Researcher: The target is subunit IIB of a PTS galactitol transporter from the Terrabacteria group, possibly just one domain of it, and the binder is a nanobody.

Target: MKKVLIICGTGVATSTVVAAKVRDHLAEKGIGATVAQGKVMDLVGGDVDADLIVATTDVPASVTVPVIRALPLLTGMGQDEVLDEISRALS

Starting nanobody: EVQLVESGGGLVQTGDSLRLSCAASGSDIRYLMTAWFRQAPGKQRELVARVYIDGSTDYADFAKVRFTISRDTAKQTVYLQMSSLRPEDTAVYYCAVSYLRDTYWGQGTQVTVSS

Predicted starting complex, target first:
Amino acid sequence: MKKVLIICGTGVATSTVVAAKVRDHLAEKGIGATVAQGKVMDLVGGDVDADLIVATTDVPASVTVPVIRALPLLTGMGQDEVLDEISRALS
Amino acid sequence: EVQLVESGGGLVQTGDSLRLSCAASGSDIRYLMTAWFRQAPGKQRELVARVYIDGSTDYADFAKVRFTISRDTAKQTVYLQMSSLRPEDTAVYYCAVSYLRDTYWGQGTQVTVSS
């Protein structure tokens, strides 16, 4: 089962909103994945435990796991395109 | 299988420009995160620039002004345009493509900048 890690630079409420939107979209598409919330510090040190990172903040230069930049999930502008990118990246 | 072949490296002088190319096969880079890294002798490999899946870009501090990453999805090629080259840019430059937990690397192309 694939794992999505949500990284936001601000409070827990922000990452919870993003995680909910991602979970709902993946469920609608029938894509089996777990969605976890994390912090930028979880990305330091190299061994990122995720198949995809969905982030609203900058991620460290060392990260090689694919990153989808997801500010549109907070603003609403362009969020459908970001959600489609997320499901495509997991397919 | 994903294969990456870098080209365009060589010996140049301080102040010169150089364009690196990375030909990708076995995948569609439009849907993948792509990047250039470099490794100088005795140093760890470091990010130069990357293109996120949405097409936006990110650069290391040393590269922000002088280097430009781009891609041509029709040709399945990733580029690194380097300008105002300095001797400290001397390194092997590697193209990378990321899919889920896997990162695919090319063999690298040597860039040597003489003073």

Where is the site?

Modeller: It spans the target's Asp49 to Asp51 loop, the stretch from Val59 into the strand at Val67 to Arg69, and the last helix through to Ser91, with Lys2 alongside. Numbering is sequential along each chain, not an antibody scheme. Every structure and outcome here is a computed prediction, with no laboratory measurement behind it.

Researcher: Take Tyr31Lys with Leu100Phe. The binder's Tyr31, in CDR1, rests on target Arg88, and its Leu100, in CDR3, on Lys2, Asp51 and Leu90. How does this mutant compare with the start?

Modeller: It is predicted to bind more tightly and becomes the parent sequence, the design to beat. Lys31 hydrogen bonds to the backbone of target Ser91, and Phe100 keeps leucine's partners. Binder Arg50 and Ile53 gain contacts, while Tyr99 and Thr103 lose theirs. Either replacement could be responsible.

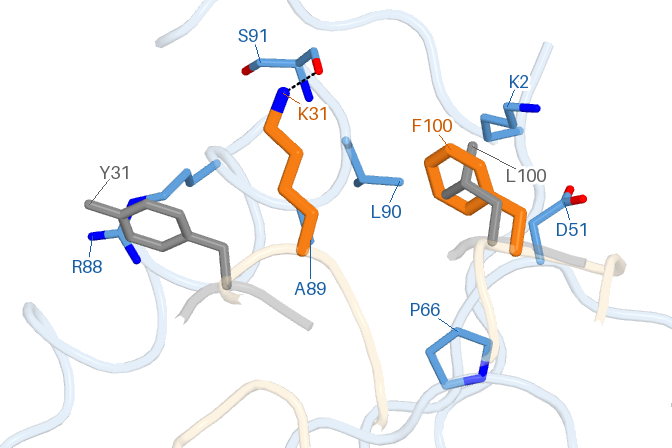
Tyr31Lys and Leu100Phe near target Lys2, Asp51, Arg88, Leu90 and Ser91, with old side chains gray, new ones orange and target residues blue. Only one of the repeated predictions is pictured each time, with dashes for its possible hydrogen bonds; only those that persist from model to model count as bonds in the text.

Researcher: Now Thr34Ser, Tyr99Arg and Phe100Leu. Binder Thr34 has no steady target contact, Tyr99 in CDR3 grazes Pro66, and Phe100 lies against Lys2, Asp51 and Leu90. Better or worse than the parent sequence?

Modeller: Better, by the prediction, and all three carry forward. Arg99 hydrogen bonds to the backbone of target Ala89 and Ser91, Ser34 makes no steady contact, and Leu100 lacks the Leu90 contact. A long, positive side chain plausibly suits the exposed carbonyls at a helix end, though this mutant doesn't isolate it.

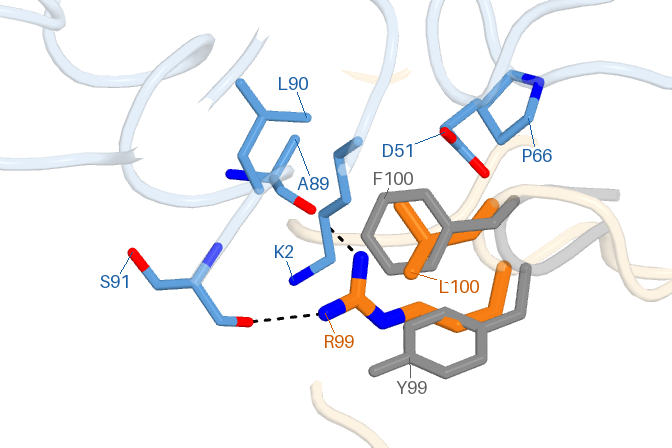
Tyr99Arg and Phe100Leu with target Lys2, Asp51, Ala89, Leu90 and Ser91.

Researcher: In CDR2, binder Tyr52 covers target Val59, Val67 and Arg69. Ile53 touches Pro66 and Ile68, and its backbone hydrogen bonds to that of Val67. Do Tyr52His and Ile53Phe do anything to binding?

Modeller: Yes, they weaken predicted binding greatly, so the parent sequence stays. His52 hydrogen bonds to Arg69 but leaves the valines. Phe53 lies on Pro66 and Ala89, without the backbone bond. The pair probably spoils a close fit along the target strand.

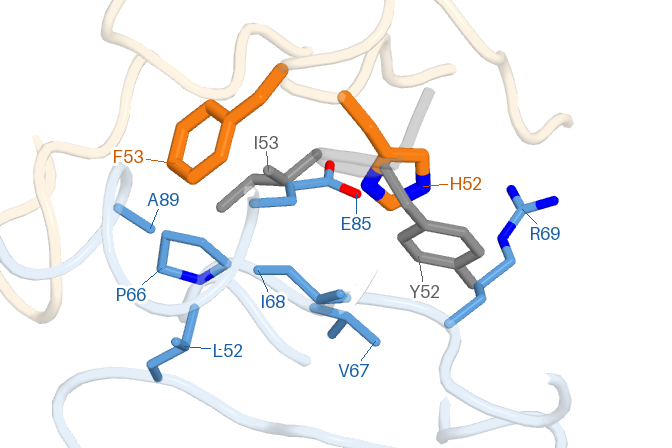
Tyr52His and Ile53Phe with target Pro66, Val67, Ile68, Arg69 and Ala89.

Researcher: Any benefit from Lys31Ile with Asp58Glu? Binder Lys31 now leans on target Arg88, and Asp58, in CDR2, just brushes Val59.

Modeller: None, the pair is a large predicted liability. Ile31 has no steady contact, Glu58 remains marginal, and binder Ile53 loses its hold on the strand. Isoleucine may lack lysine's reach, but the blame can't be divided.

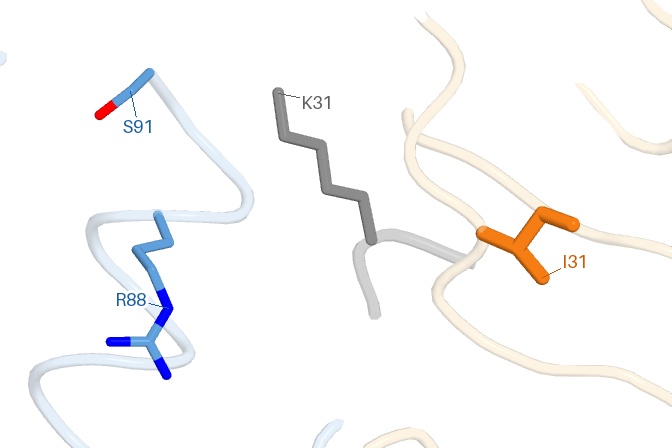
Lys31Ile with target Arg88 and Ser91.

Researcher: Binder Leu100 sits against target Lys2 and Asp51. What happens with Leu100Ala?

Modeller: Binding probably deteriorates sharply. The prediction no longer settles on a reliable placement, so there are no new contacts to read. A methyl group is presumably too small to fill this spot.

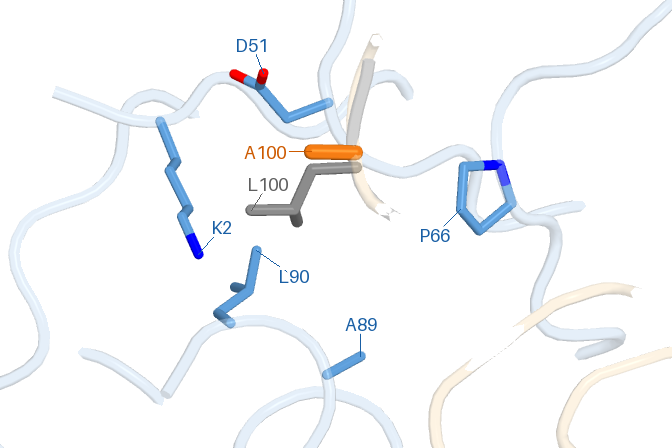
Leu100Ala with target Lys2, Asp51 and Leu90.

Researcher: And Leu100Phe, replacing that same leucine beside Lys2 and Asp51? How does it compare?

Modeller: It is predicted to bind more tightly and becomes the parent sequence. Phe100 keeps both partners and reaches target Leu90, while binder Arg101 regains a hydrogen bond to the Ala50 backbone. The larger hydrophobic ring seems to fill the space better. That also suggests the earlier triple mutant gained in spite of its leucine.

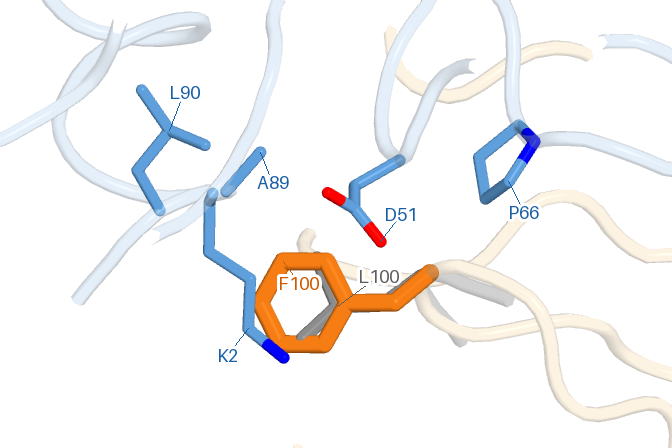
Leu100Phe with target Lys2, Asp51, Pro66, Ala89 and Leu90.

Researcher: Binder Met33, in CDR1, nestles against target Thr64, Pro66 and Val67. Would Met33Arg be better or worse?

Modeller: Much worse in the prediction, with no dependable pose. Flexible, nonpolar methionine suits that largely hydrophobic patch, where arginine would probably bury an unpaired charge.

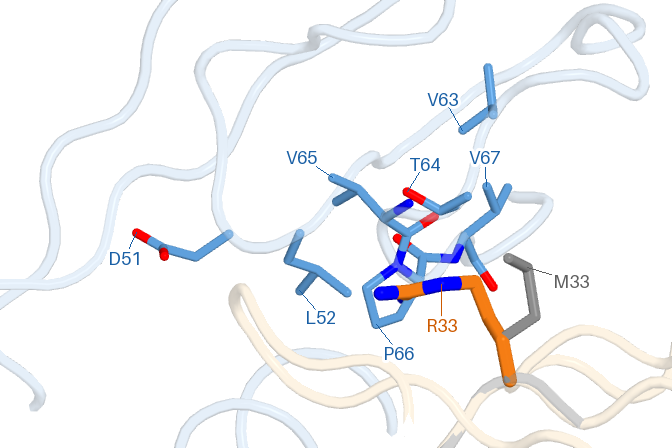
Met33Arg, overlaid on the parent's pose, with target Thr64, Pro66 and Val67.

Researcher: Next are Arg50Val, Ser98Pro and Arg101Thr. Binder Arg50, in CDR2, hydrogen bonds to the target backbone at Val59, Pro60, Ala61 and Val63. In CDR3, Ser98 bonds to the Thr64 backbone and touches Pro66, and Arg101 forms salt bridges with Asp49 and Asp51. Does binding change?

Modeller: Yes, it is predicted to weaken severely, and the binder's position becomes uncertain. Valine and proline can't donate those hydrogen bonds, and threonine has no charge for the aspartates. Any of these losses might be enough.

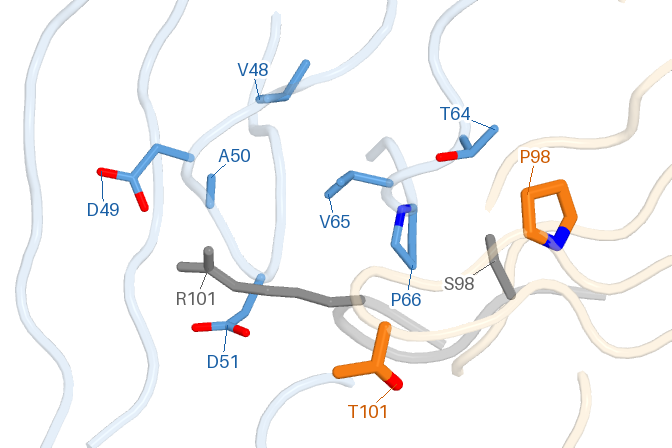
Ser98Pro and Arg101Thr, overlaid on the parent's pose, with target Asp49, Asp51, Thr64 and Pro66.

Researcher: Binder Lys31 now touches target Arg88 and Ala89 and bonds to the Ser91 backbone, while Tyr52 lies on Val67 and Arg69. Any benefit from Lys31Arg with Tyr52Glu?

Modeller: No, the predicted cost is large, and no convincing complex emerges. Arginine keeps lysine's charge, so suspicion falls more on glutamate, which could pair with Arg69 but offers Val67 no ring. Neither replacement is isolated, though.

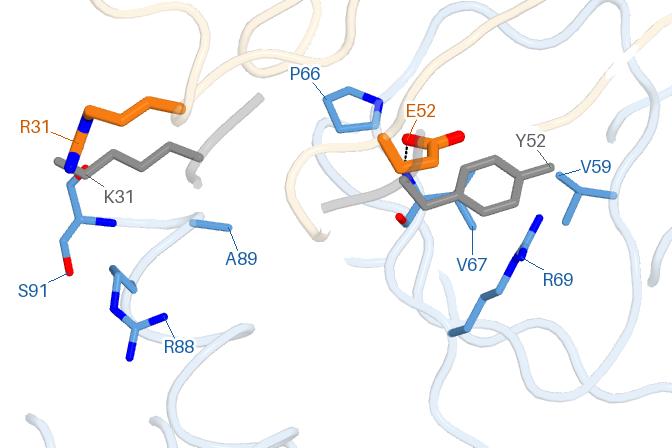
Lys31Arg and Tyr52Glu with target Val67, Arg69, Arg88, Ala89 and Ser91.

Researcher: What happens with Arg50Ile and Tyr52Leu, where binder Arg50 holds the target backbone from Val59 to Val63 and Tyr52 meets Val67 and Arg69?

Modeller: Binding probably falls steeply, and the pose is unresolved. Isoleucine offers the loop's carbonyls no hydrogen bonds, and leucine, though hydrophobic, lacks tyrosine's flat face. Either could explain it.

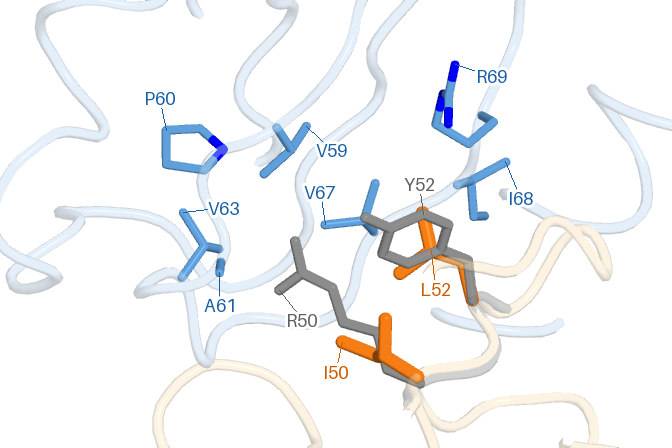
Arg50Ile and Tyr52Leu, overlaid on the parent's pose, with target Val59 to Ala61, Val63, Val67 and Arg69.

Researcher: Binder Arg30, in CDR1, presses against target Arg88, putting like charges close together. How does Arg30Gly compare?

Modeller: It is predicted to bind far more weakly. Gly30 hydrogen bonds to Arg88 through its backbone, but binder Lys31 stops touching Arg88 and Ala89, and Ile53 loses its backbone bond to Val67. Arginine's packing may outweigh the repulsion, or glycine may loosen the loop.

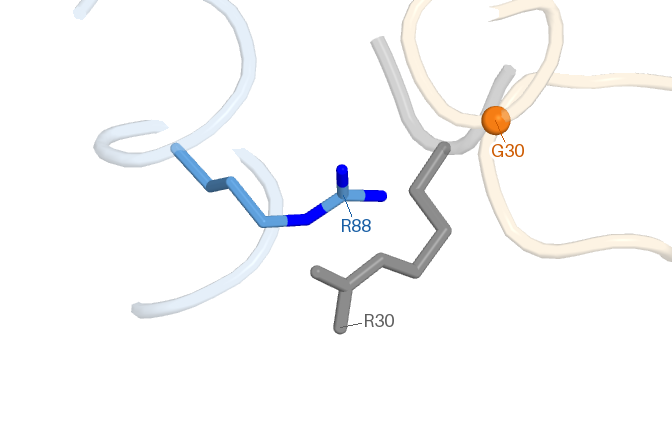
Arg30Gly with target Arg88.

Researcher: Binder Ser98 bonds to the backbone of target Thr64 and touches Pro66. Is Ser98Lys better or worse?

Modeller: Far worse, as modelled. Lys98 keeps those contacts and also lies against Thr64, and new contacts appear at target Arg69 and Ala89. However, binder Met33 leaves Thr64 and Arg50 loses its bond to Val59. The longer side chain may crowd its neighbours, but the contacts hardly explain so large a drop.

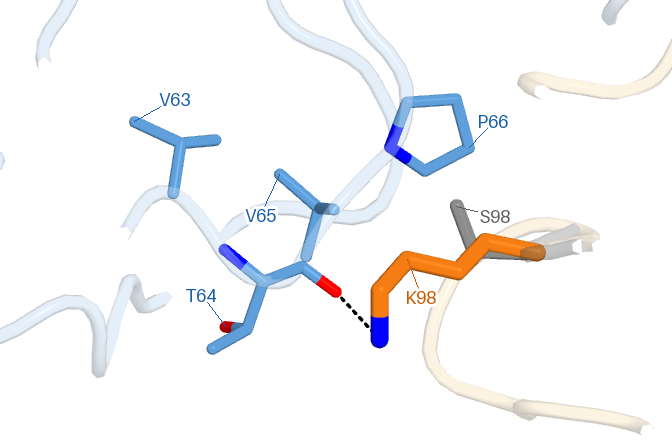
Ser98Lys with target Val63, Thr64, Val65 and Pro66.

Researcher: Do Phe100Tyr and Arg101Ala make a difference? Binder Phe100 contacts target Lys2, Asp51 and Leu90, and Arg101 engages Asp49, Ala50 and Asp51.

Modeller: Yes, predicted binding is much weaker, with no trustworthy arrangement. Alanine can't form the salt bridges, which seems the likelier cause, although tyrosine's hydroxyl might also fit poorly near Leu90.

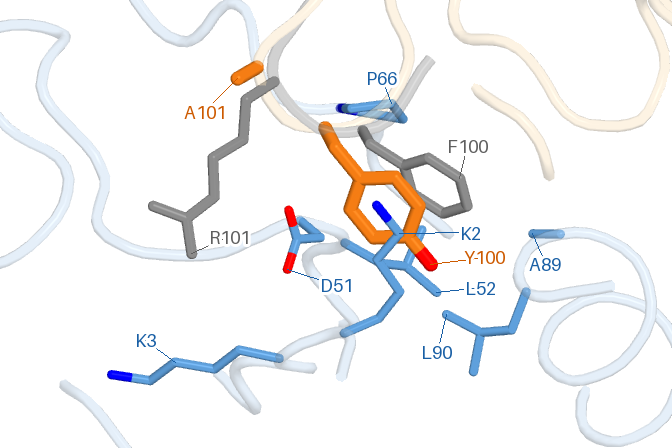
Phe100Tyr and Arg101Ala, overlaid on the parent's pose, with target Lys2, Asp51 and Leu90.

Researcher: In CDR2, binder Asp54 touches target Ile68 and Arg69 and bonds to the Arg69 backbone, while Ser56 only skims Arg69. Any benefit from Asp54Gln with Ser56Asn?

Modeller: None, they carry a heavy predicted penalty. Gln54 keeps aspartate's contacts and adds a hydrogen bond to target Glu85, and Asn56 stays peripheral. Meanwhile binder Arg30 and Lys31 come away from Arg88. That loss may matter more than the added bond, though the cause is unclear.

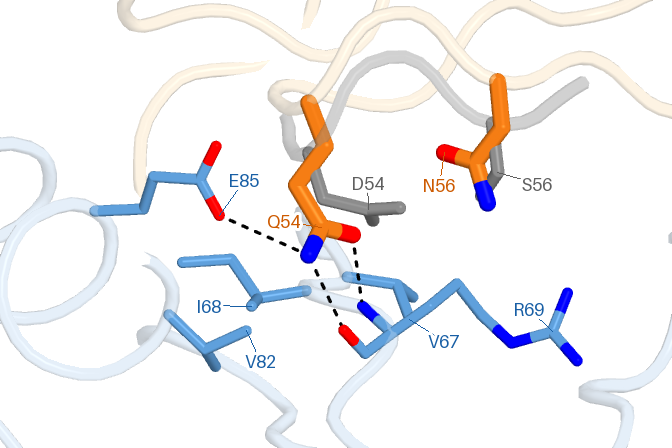
Asp54Gln and Ser56Asn with target Ile68, Arg69 and Glu85.

Researcher: What happens with Arg50Gln and Arg99Tyr? Binder Arg50 bonds to the target backbone between Val59 and Val63, and Arg99 to that of Ala89 and Ser91.

Modeller: Binding probably deteriorates greatly, with no well-defined pose. Glutamine is shorter and uncharged, so it is unlikely to span the same carbonyls. Tyr99 was compatible with a pose in earlier designs, which points toward Arg50Gln without proving it.

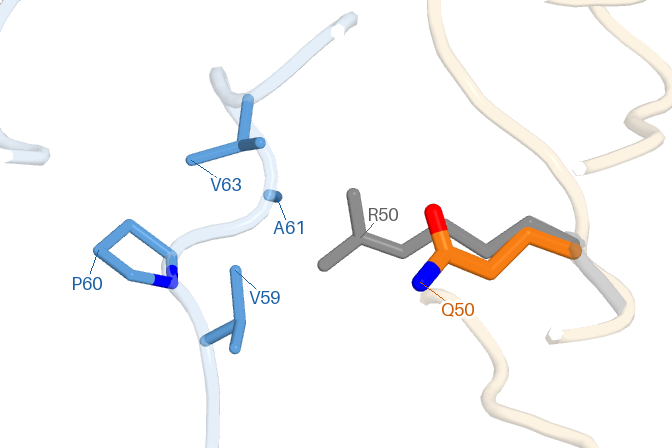
Arg50Gln, overlaid on the parent's pose, with target Val59, Pro60, Ala61 and Val63.

Researcher: Consider Asp54Pro, Arg99Lys and Phe100Gly. Binder Asp54 meets target Ile68 and Arg69, Arg99 bonds to Ala89 and Ser91, and Phe100 rests on Lys2, Asp51 and Leu90. How does this mutant compare?

Modeller: It is expected to bind far more weakly, and its placement is unreliable. Gly100 removes even more bulk than alanine did, and proline may distort CDR2. That leaves open whether lysine alone could serve at 99.

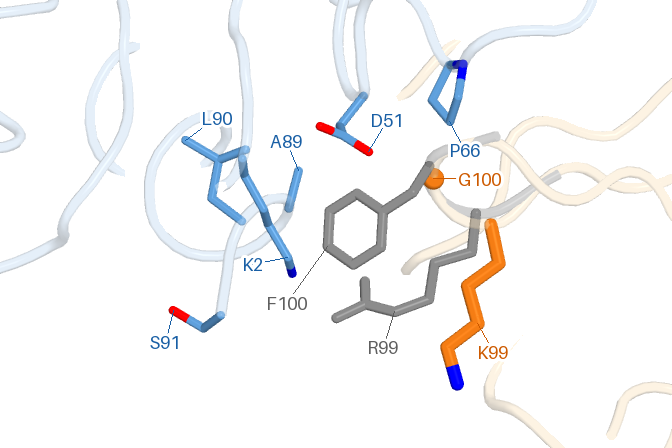
Arg99Lys and Phe100Gly with target Lys2, Asp51, Ala89, Leu90 and Ser91.

Researcher: Would Arg99Val be better or worse, given binder Arg99's bonds to the backbone of target Ala89 and Ser91?

Modeller: Much worse, by the prediction. Val99 only grazes Pro66, and binder Arg30 and Lys31 lose their packing against Arg88. Valine can neither reach nor hydrogen bond to the helix end, which supports Arg99 as an anchor there.

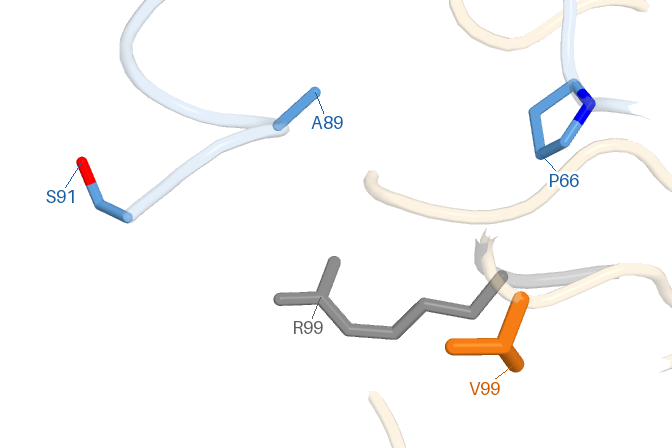
Arg99Val with target Pro66, Ala89 and Ser91.

Researcher: Which design is best overall?

Modeller: The one carrying Tyr31Lys, Thr34Ser, Tyr99Arg and Leu100Phe. It is predicted to bind far better than the start, with a confidently modelled interface.

Final nanobody: EVQLVESGGGLVQTGDSLRLSCAASGSDIRKLMSAWFRQAPGKQRELVARVYIDGSTDYADFAKVRFTISRDTAKQTVYLQMSSLRPEDTAVYYCAVSRFRDTYWGQGTQVTVSS

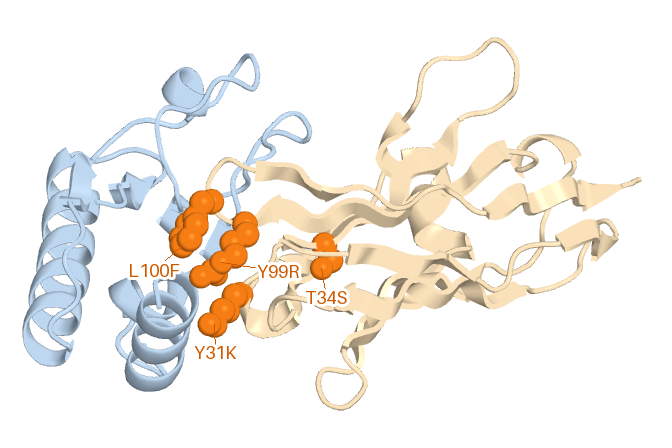
The final complex, with the target pale blue, the binder pale orange and side chains that differ from the start as orange spheres.

Researcher: So what does this target want from a binder?

Modeller: The predictions favor long, positive hydrogen bond donors facing its exposed backbone and acidic loop: binder Arg99 and Lys31 at the helix end, Arg50 at the Val59 to Val63 loop, and Arg101 at Asp49 and Asp51. They also favor nonpolar packing, with Phe100 reaching target Leu90, and Met33, Tyr52 and Ile53 along Pro66 to Arg69. Small Ser98 suits the space by Thr64, and Arg30 is worth keeping despite its like-charged neighbour.

The evidence is firmest at binder positions 30, 33, 98, 99 and 100, each changed alone, and the rest comes from combined replacements. The predictions argue against shrinking 100, putting arginine at 33 or lysine at 98, trading the contacting arginines for short side chains, and accepting a new hydrogen bond at the expense of existing packing on the target's strand or Arg88.